A lysine stands near the middle of this site, on a helix otherwise rich in greasy and aromatic side chains, and it offers a binder both a positive charge and a long carbon chain to lie against. It belongs to the target, a class I SAM-dependent methyltransferase from Candidatus Thioglobus sp., an enzyme family that transfers methyl groups from S-adenosylmethionine. The binder was a nanobody.

Target sequence: MSHDQIIKRHQHAFKQFGHHPNALLWSGVKIQYLRFEQLAKIGILSDDSLLDVGCGFADLYFYLKQQGVQTDYQGIDIVKEFITKASSLYPTAKLSTDDIFSLNLRDNSTDYVMLSGALNYVFDDAKINAKQTIERMFATCRKGVAFNLLDDSDHWSNSREDLQTYNKVEVESWVSSLTSNYQLIDNYLDNDFTLLAWKE
Starting nanobody: EVQLVESGGGLVQPGGSLRLSCTTSTSILNFVEIGWYRQAPGKQRELVASIIRQEEIEYADSMKGRFTISRDNARNTVFLEMNNLTTEDTAVYYCNAFRVGRGLKPEDYWGQGTQVTVSS

Backbone model:
Amino acid sequence: MSHDQIIKRHQHAFKQFGHHPNALLWSGVKIQYLRFEQLAKIGILSDDSLLDVGCGFADLYFYLKQQGVQTDYQGIDIVKEFITKASSLYPTAKLSTDDIFSLNLRDNSTDYVMLSGALNYVFDDAKINAKQTIERMFATCRKGVAFNLLDDSDHWSNSREDLQTYNKVEVESWVSSLTSNYQLIDNYLDNDFTLLAWKE
Amino acid sequence: EVQLVESGGGLVQPGGSLRLSCTTSTSILNFVEIGWYRQAPGKQRELVASIIRQEEIEYADSMKGRFTISRDNARNTVFLEMNNLTTEDTAVYYCNAFRVGRGLKPEDYWGQGTQVTVSS
């Protein structure tokens, strides 16, 4: 699937992650906030800089602000409609239509780099793109990266033609090649896992 | 402590209508999500309809077009209008409110539930 096909899928499929059988217990926003709770365990504090890769409507920005975590926030997403909506919701947030490769920030220029939900769409070479994205995130960060991915051990998620799932052991191997200081968390949803990785 | 009180349940004939109400002890504007779930005998609790971030409405696919969620912010009340009911809609209906709490921890509040029974 091309970059343009991913854009169209994001625009159409934005809410579909909430339809997992276990998600009958939980709305899409509750599932999203469970994922954000895991990202926050990286240790982000007020005045840290944060790059939110695939930020959607910038819901992570709002989540952190609700409890007074005032980051130096930058959100990027390849879907311009998401950025348009996010800018309407949060006029003071730094938001742009971009991807992490074309944005091309200097190495070690952002305290934390985070991603939730943006790598779970199917397209050609999606796993290669995910690995490269995680590597670029880690190069960009000064302190750490945090991201969530769909778990390929979950039968329902893995049977979906429109969802890209990942093997925890394989992703852990990507992260371990970058740093020895990392944590995998997989106890908050049946079909999702989180990697936290700190830079030495 | 947040309190949620549902009302409006009862017995109704197939094809009938009901309106459920949920009144909260605090402003409904304090919640990221407020809405309705239901649990039929022997089934898992499921989303019916929610208002998210004060403007988005999420319906379960099977309720779309028959059920309408709405709110009265001044009365701290959310409503569920249920039309063209079938026996498959028989369940306990729960009001639910959700927000970010202390330490960025999710807070999830539930009412006691109100029984809806659709029977001829």

Residues were numbered straight along each chain, not by an antibody scheme. Structures and binding outcomes alike were computed, the latter from how a structure prediction model scored each interface; nothing was measured.

The lysine is the target's Lys30. In the starting model, the binder's Asp108 formed a salt bridge with it, Asn96 hydrogen-bonded to it, and Phe98 packed against it and the target's Tyr33. Binder residues Val100 and Leu104, also in CDR3, covered a second patch around the target's Tyr63 and Gln67. CDR1 and CDR2 reached the target's Ser27, Val29, Asp59 and Lys85. Each mutant below was built on the parent, meaning the best design up to that point.

The first mutant carried E55F in CDR2. In the parent, Glu55 formed a salt bridge with the target's Lys85. Owing to E55F, the complex was predicted to weaken plainly, and the parent was kept. The model did not settle on a placement for the mutant, so its new contacts could not be read. A neutral phenylalanine cannot pair with a lysine's charge, which probably contributed.

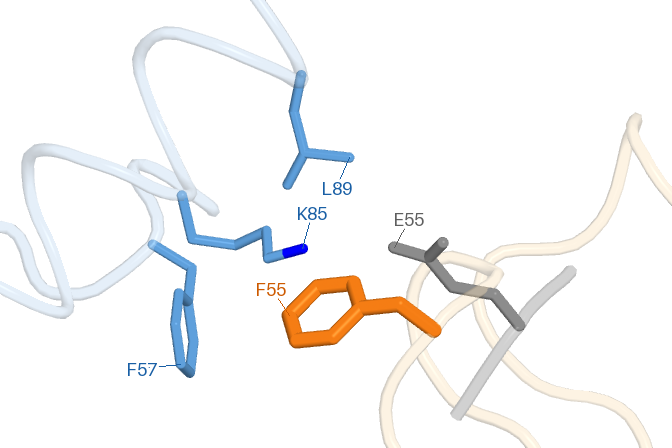
E55F in close-up, with the old side chain gray, the new one orange and target residues Phe57, Lys85 and Leu89 blue. Here and below, any dashes link polar atoms that lie close in one sampled model; some don't hold up in repeat predictions, and the text doesn't count them.

R53E changed another CDR2 residue. Arg53 had made a salt bridge with the target's Asp59. R53E likely made the binder much looser than the parent, which stayed in place. No reliable docked arrangement came out for this mutant either. The mutation put a negative charge where a positive one had faced an aspartate, so repulsion is a reasonable inference.

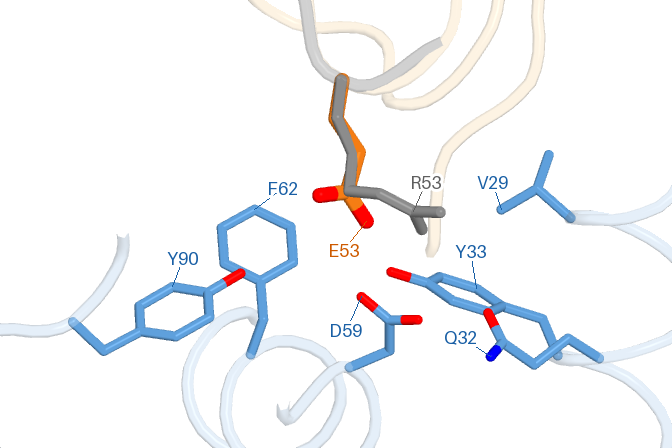
R53E laid onto the earlier design's pose, near target residues Val29, Asp59 and Phe62.

L104G was in CDR3. Leu104 had packed on the target's Tyr63, Leu64 and Gln67, and its backbone hydrogen-bonded to Tyr63. L104G was a plain predicted loss for binding, and the parent was retained. The mutant's interface was too uncertain to describe. Glycine has no side chain with which to fill a greasy patch, and that loss of packing likely mattered.

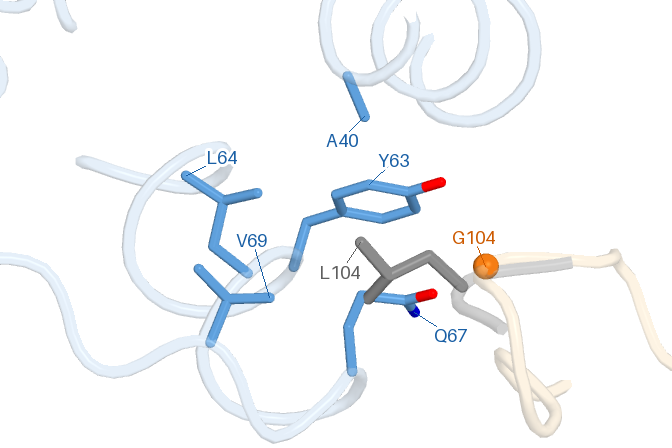
L104G in close-up, with target residues Tyr63, Leu64 and Gln67 among those drawn.

G101Y/L104N altered the same loop at two places. Gly101 had made a backbone hydrogen bond to the target's Gln67, while Leu104 held the contacts just described. Owing to G101Y/L104N, the modelled complex weakened plainly, and the parent carried on. With no dependable pose, the two mutations could not be separated. Asparagine is more polar than leucine and suits a nonpolar patch less well, but the bulky Tyr101 may have been as much to blame.

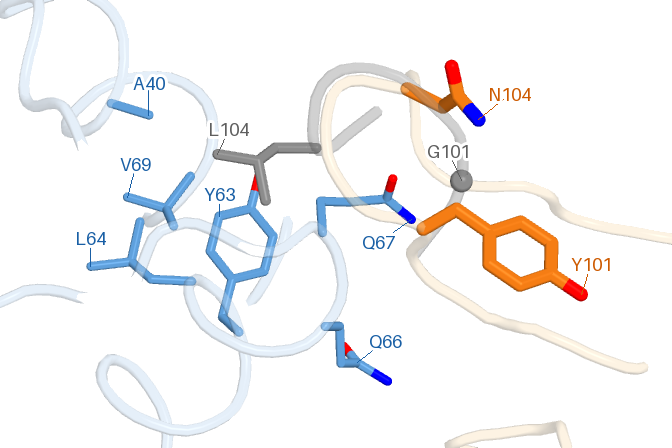
G101Y/L104N laid onto the earlier design's pose, with target residues Tyr63, Leu64 and Gln67 among those drawn.

K105L replaced the next CDR3 residue along. Lys105 had no lasting contact with the target. K105L likely made the binder far looser than the parent, which was kept. The model gave no trustworthy placement, and the parent's contacts did not explain so large an effect.

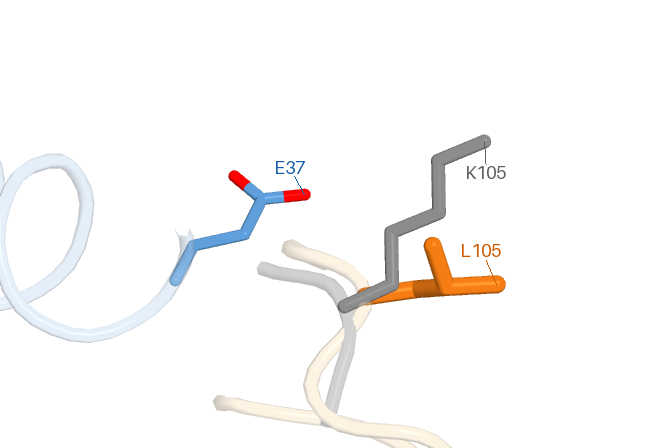
K105L laid onto the earlier design's pose, near the target's Glu37.

F98V affected the CDR3 phenylalanine that packed on the target's Lys30 and Tyr33. F98V was a large predicted loss for binding, so the parent remained. Where the mutant would sit was left unresolved. Valine is smaller and has no aromatic ring, so it probably covered less of the lysine's carbon chain and the tyrosine.

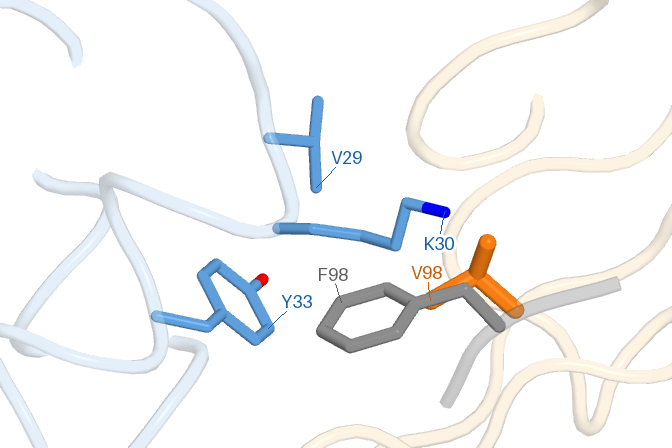
F98V in close-up, beside target residues Val29, Lys30 and Tyr33.

E33I was in CDR1. Glu33 had hydrogen-bonded to the target's Ser27 and packed on Val29. Owing to E33I, the complex was predicted to strengthen plainly, and this mutant became the new parent. Ile33 packed on the target's Val29 and Lys30, giving up the bond to Ser27. Elsewhere, the binder's Arg53 lost its salt bridge with Asp59 and packed on the target's Phe62 instead. A nonpolar side chain probably suited Val29 better than a charged one.

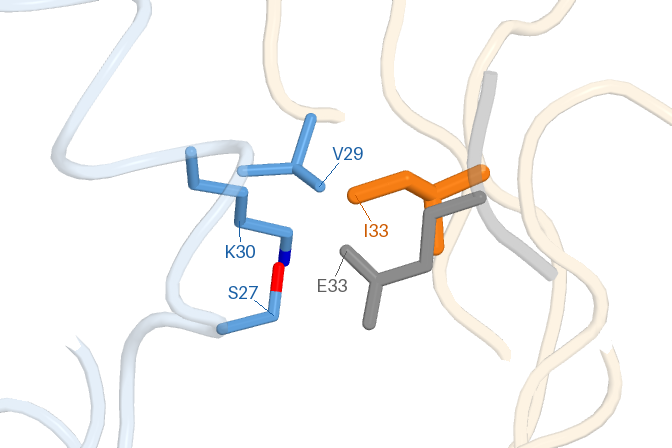
E33I in close-up, with target residues Ser27, Val29 and Lys30.

R53F returned to CDR2, where Arg53 now packed on the target's Phe62. R53F likely made the binder much looser than the parent, which was left unchanged. The docked position was again unclear. Phenylalanine could in principle pack on Phe62, so the contacts offered no ready explanation.

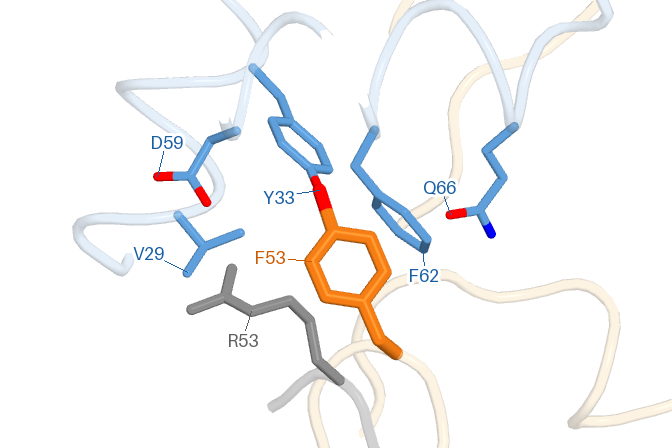
R53F in close-up, with target residues Val29, Asp59 and Phe62 among those drawn.

R53F/P106L kept that CDR2 mutation and added one in CDR3, where Pro106 had packed on the target's Tyr33, Leu34 and Glu37. R53F/P106L was a plain predicted gain for binding, and the double mutant became the parent. The whole pose shifted. Phe53 packed on the target's Arg9, Val29 and Phe62; Leu106 kept its predecessor's packing and added a backbone hydrogen bond to Glu37. Since R53F alone had fared badly, the gain seemed to depend on the combination, though P106L was never tried by itself. Proline has no backbone NH to donate, whereas leucine does, which may have helped.

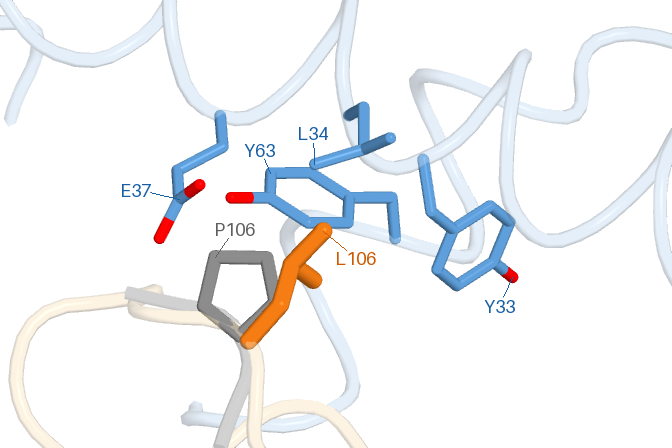
P106L from the double mutant, with target residues Tyr33, Leu34, Glu37 and Tyr63.

I33E put the original glutamate back into CDR1. Ile33 had packed on the target's Trp26, Val29 and Lys30. Owing to I33E, the modelled complex weakened plainly, and the parent kept Ile33. Glu33 regained its hydrogen bond to Ser27, but the binder's Phe53 lost its packing on Val29. One polar contact apparently did not make up for the lost nonpolar packing.

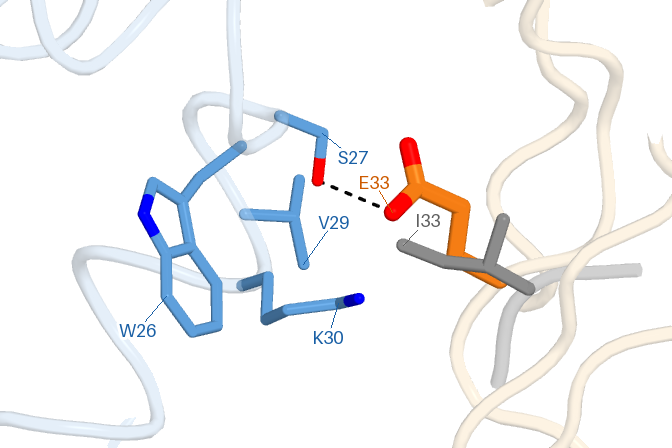
I33E in close-up, with target residues Trp26, Ser27, Val29 and Lys30.

I57L swapped one nonpolar side chain for another of equal size in CDR2. Ile57 had no lasting target contact. I57L likely made the binder neither tighter nor looser than the parent, which was kept. Leu57 made no steady contact either. The binder's Tyr37 did gain a hydrogen bond to the backbone of the target's Leu25 and packed on it, without any predicted benefit overall.

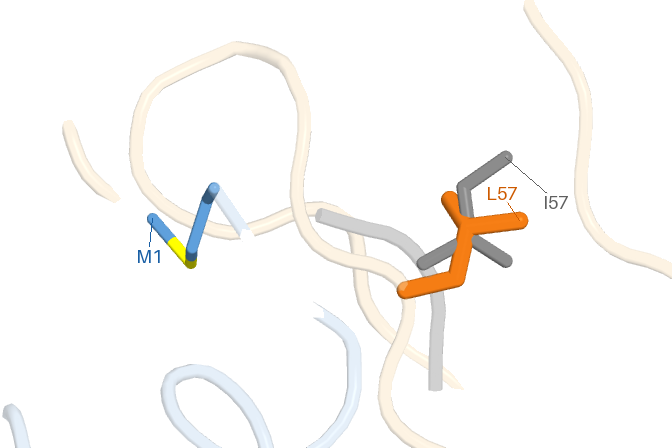
I57L in close-up, with the target's Met1 nearby.

R102P was in CDR3, where Arg102 only grazed the target's Gln67. R102P was a plain predicted gain for binding, and it was carried forward as the new parent. Pro102 touched Gln67 just as lightly. The binder's Tyr37 and Arg45 both gained packing on the target's Leu25, but similar Tyr37 contacts had brought I57L nothing. Proline's stiffness may have steadied the loop, though the contacts did not show this.

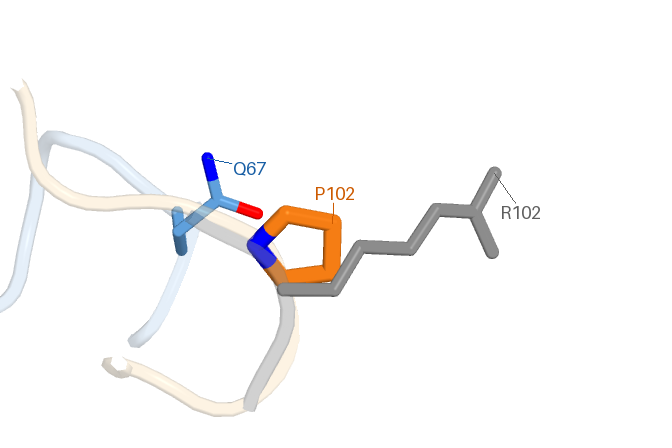
R102P in close-up, with the target's Gln67.

L104V tested a smaller nonpolar side chain in CDR3. Leu104 now packed on the target's Ala40, Tyr63, Leu64, Gln67 and Val69, and its backbone bonded to Tyr63. Owing to L104V, the complex was predicted to weaken greatly, and the parent was retained. Val104 kept the backbone bond and the packing on Tyr63, Leu64 and Val69, but lost Ala40 and Gln67. Valine's shorter side chain probably filled the patch less completely.

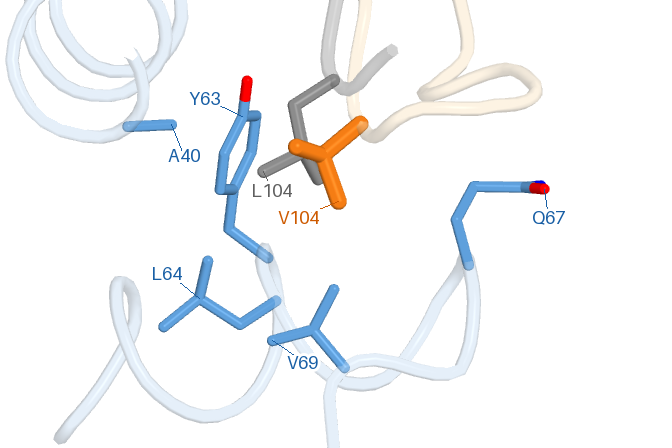
L104V in close-up, with target residues Ala40, Tyr63, Leu64, Gln67 and Val69.

Q54N shortened a polar CDR2 side chain that had no steady contact with the target. Q54N likely left the binder neither tighter nor looser than the parent, which stayed as it was. Asn54 made no steady contact either, in keeping with a position away from the interface.

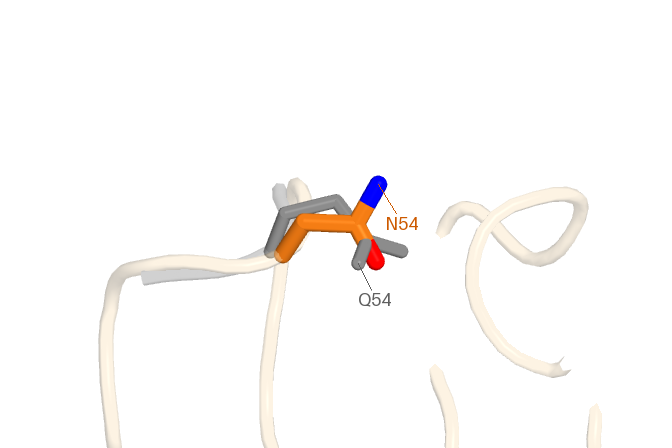
Q54N in close-up, with no target residue close enough to be drawn.

I34V trimmed a CDR1 side chain, again one without a steady target contact. I34V was predicted to be binding-neutral, and the parent was kept. Val34 stayed nonpolar and did not touch the target, which fits the lack of effect.

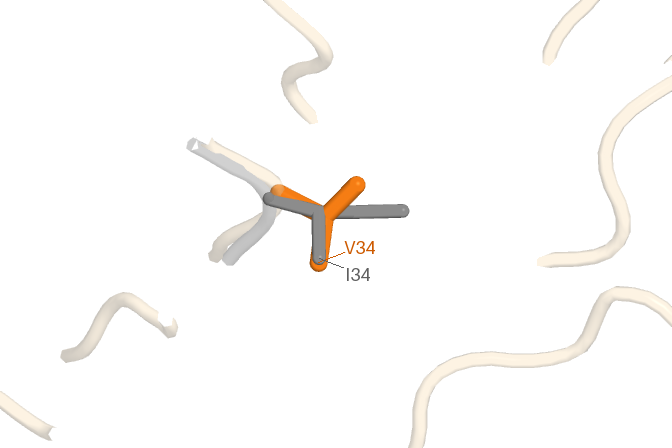
I34V in close-up, with no target residue close enough to be drawn.

The best design overall therefore carried E33I, R53F, R102P and P106L, and was predicted to bind far better than the starting nanobody.

Final nanobody: EVQLVESGGGLVQPGGSLRLSCTTSTSILNFVIIGWYRQAPGKQRELVASIIFQEEIEYADSMKGRFTISRDNARNTVFLEMNNLTTEDTAVYYCNAFRVGPGLKLEDYWGQGTQVTVSS

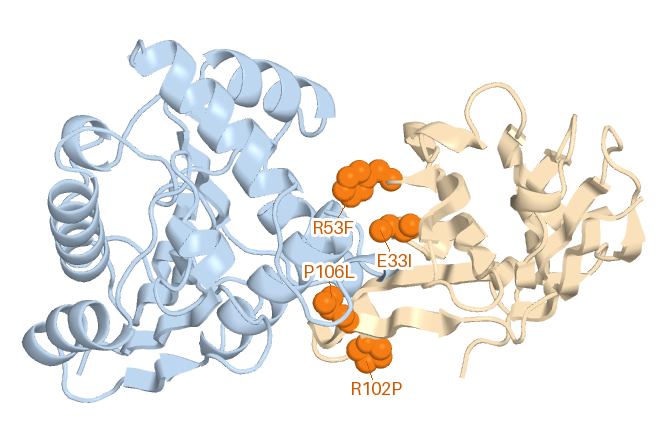
The whole final complex, with the target pale blue, the binder pale orange and the side chains that differ from the start shown as orange spheres.

Taken together, the predictions favored a binder that lays nonpolar and aromatic side chains along the target's helix from Leu24 to Glu37 and fills the patch around Tyr63. At position 104 they favored leucine: glycine and valine both lost, and asparagine lost alongside G101Y. Position 98 called for a large aromatic, since valine fared much worse. Position 33 wanted a nonpolar side chain against Val29 and Lys30, as isoleucine beat glutamate in two different parents.

Position 53 depended on its surroundings. Glutamate was to be avoided there, and phenylalanine was favored only together with Leu106. Proline was favored at 102 and lysine at 105, although contacts explained neither. Phenylalanine was a poor replacement for Glu55. Conservative changes at 34, 54 and 57 made little difference. In the final model Asp108 and Asn96 still held Lys30, and Val100 still packed on Tyr33 and Tyr63. None of these three was varied, so keeping them is the cautious choice rather than a tested one.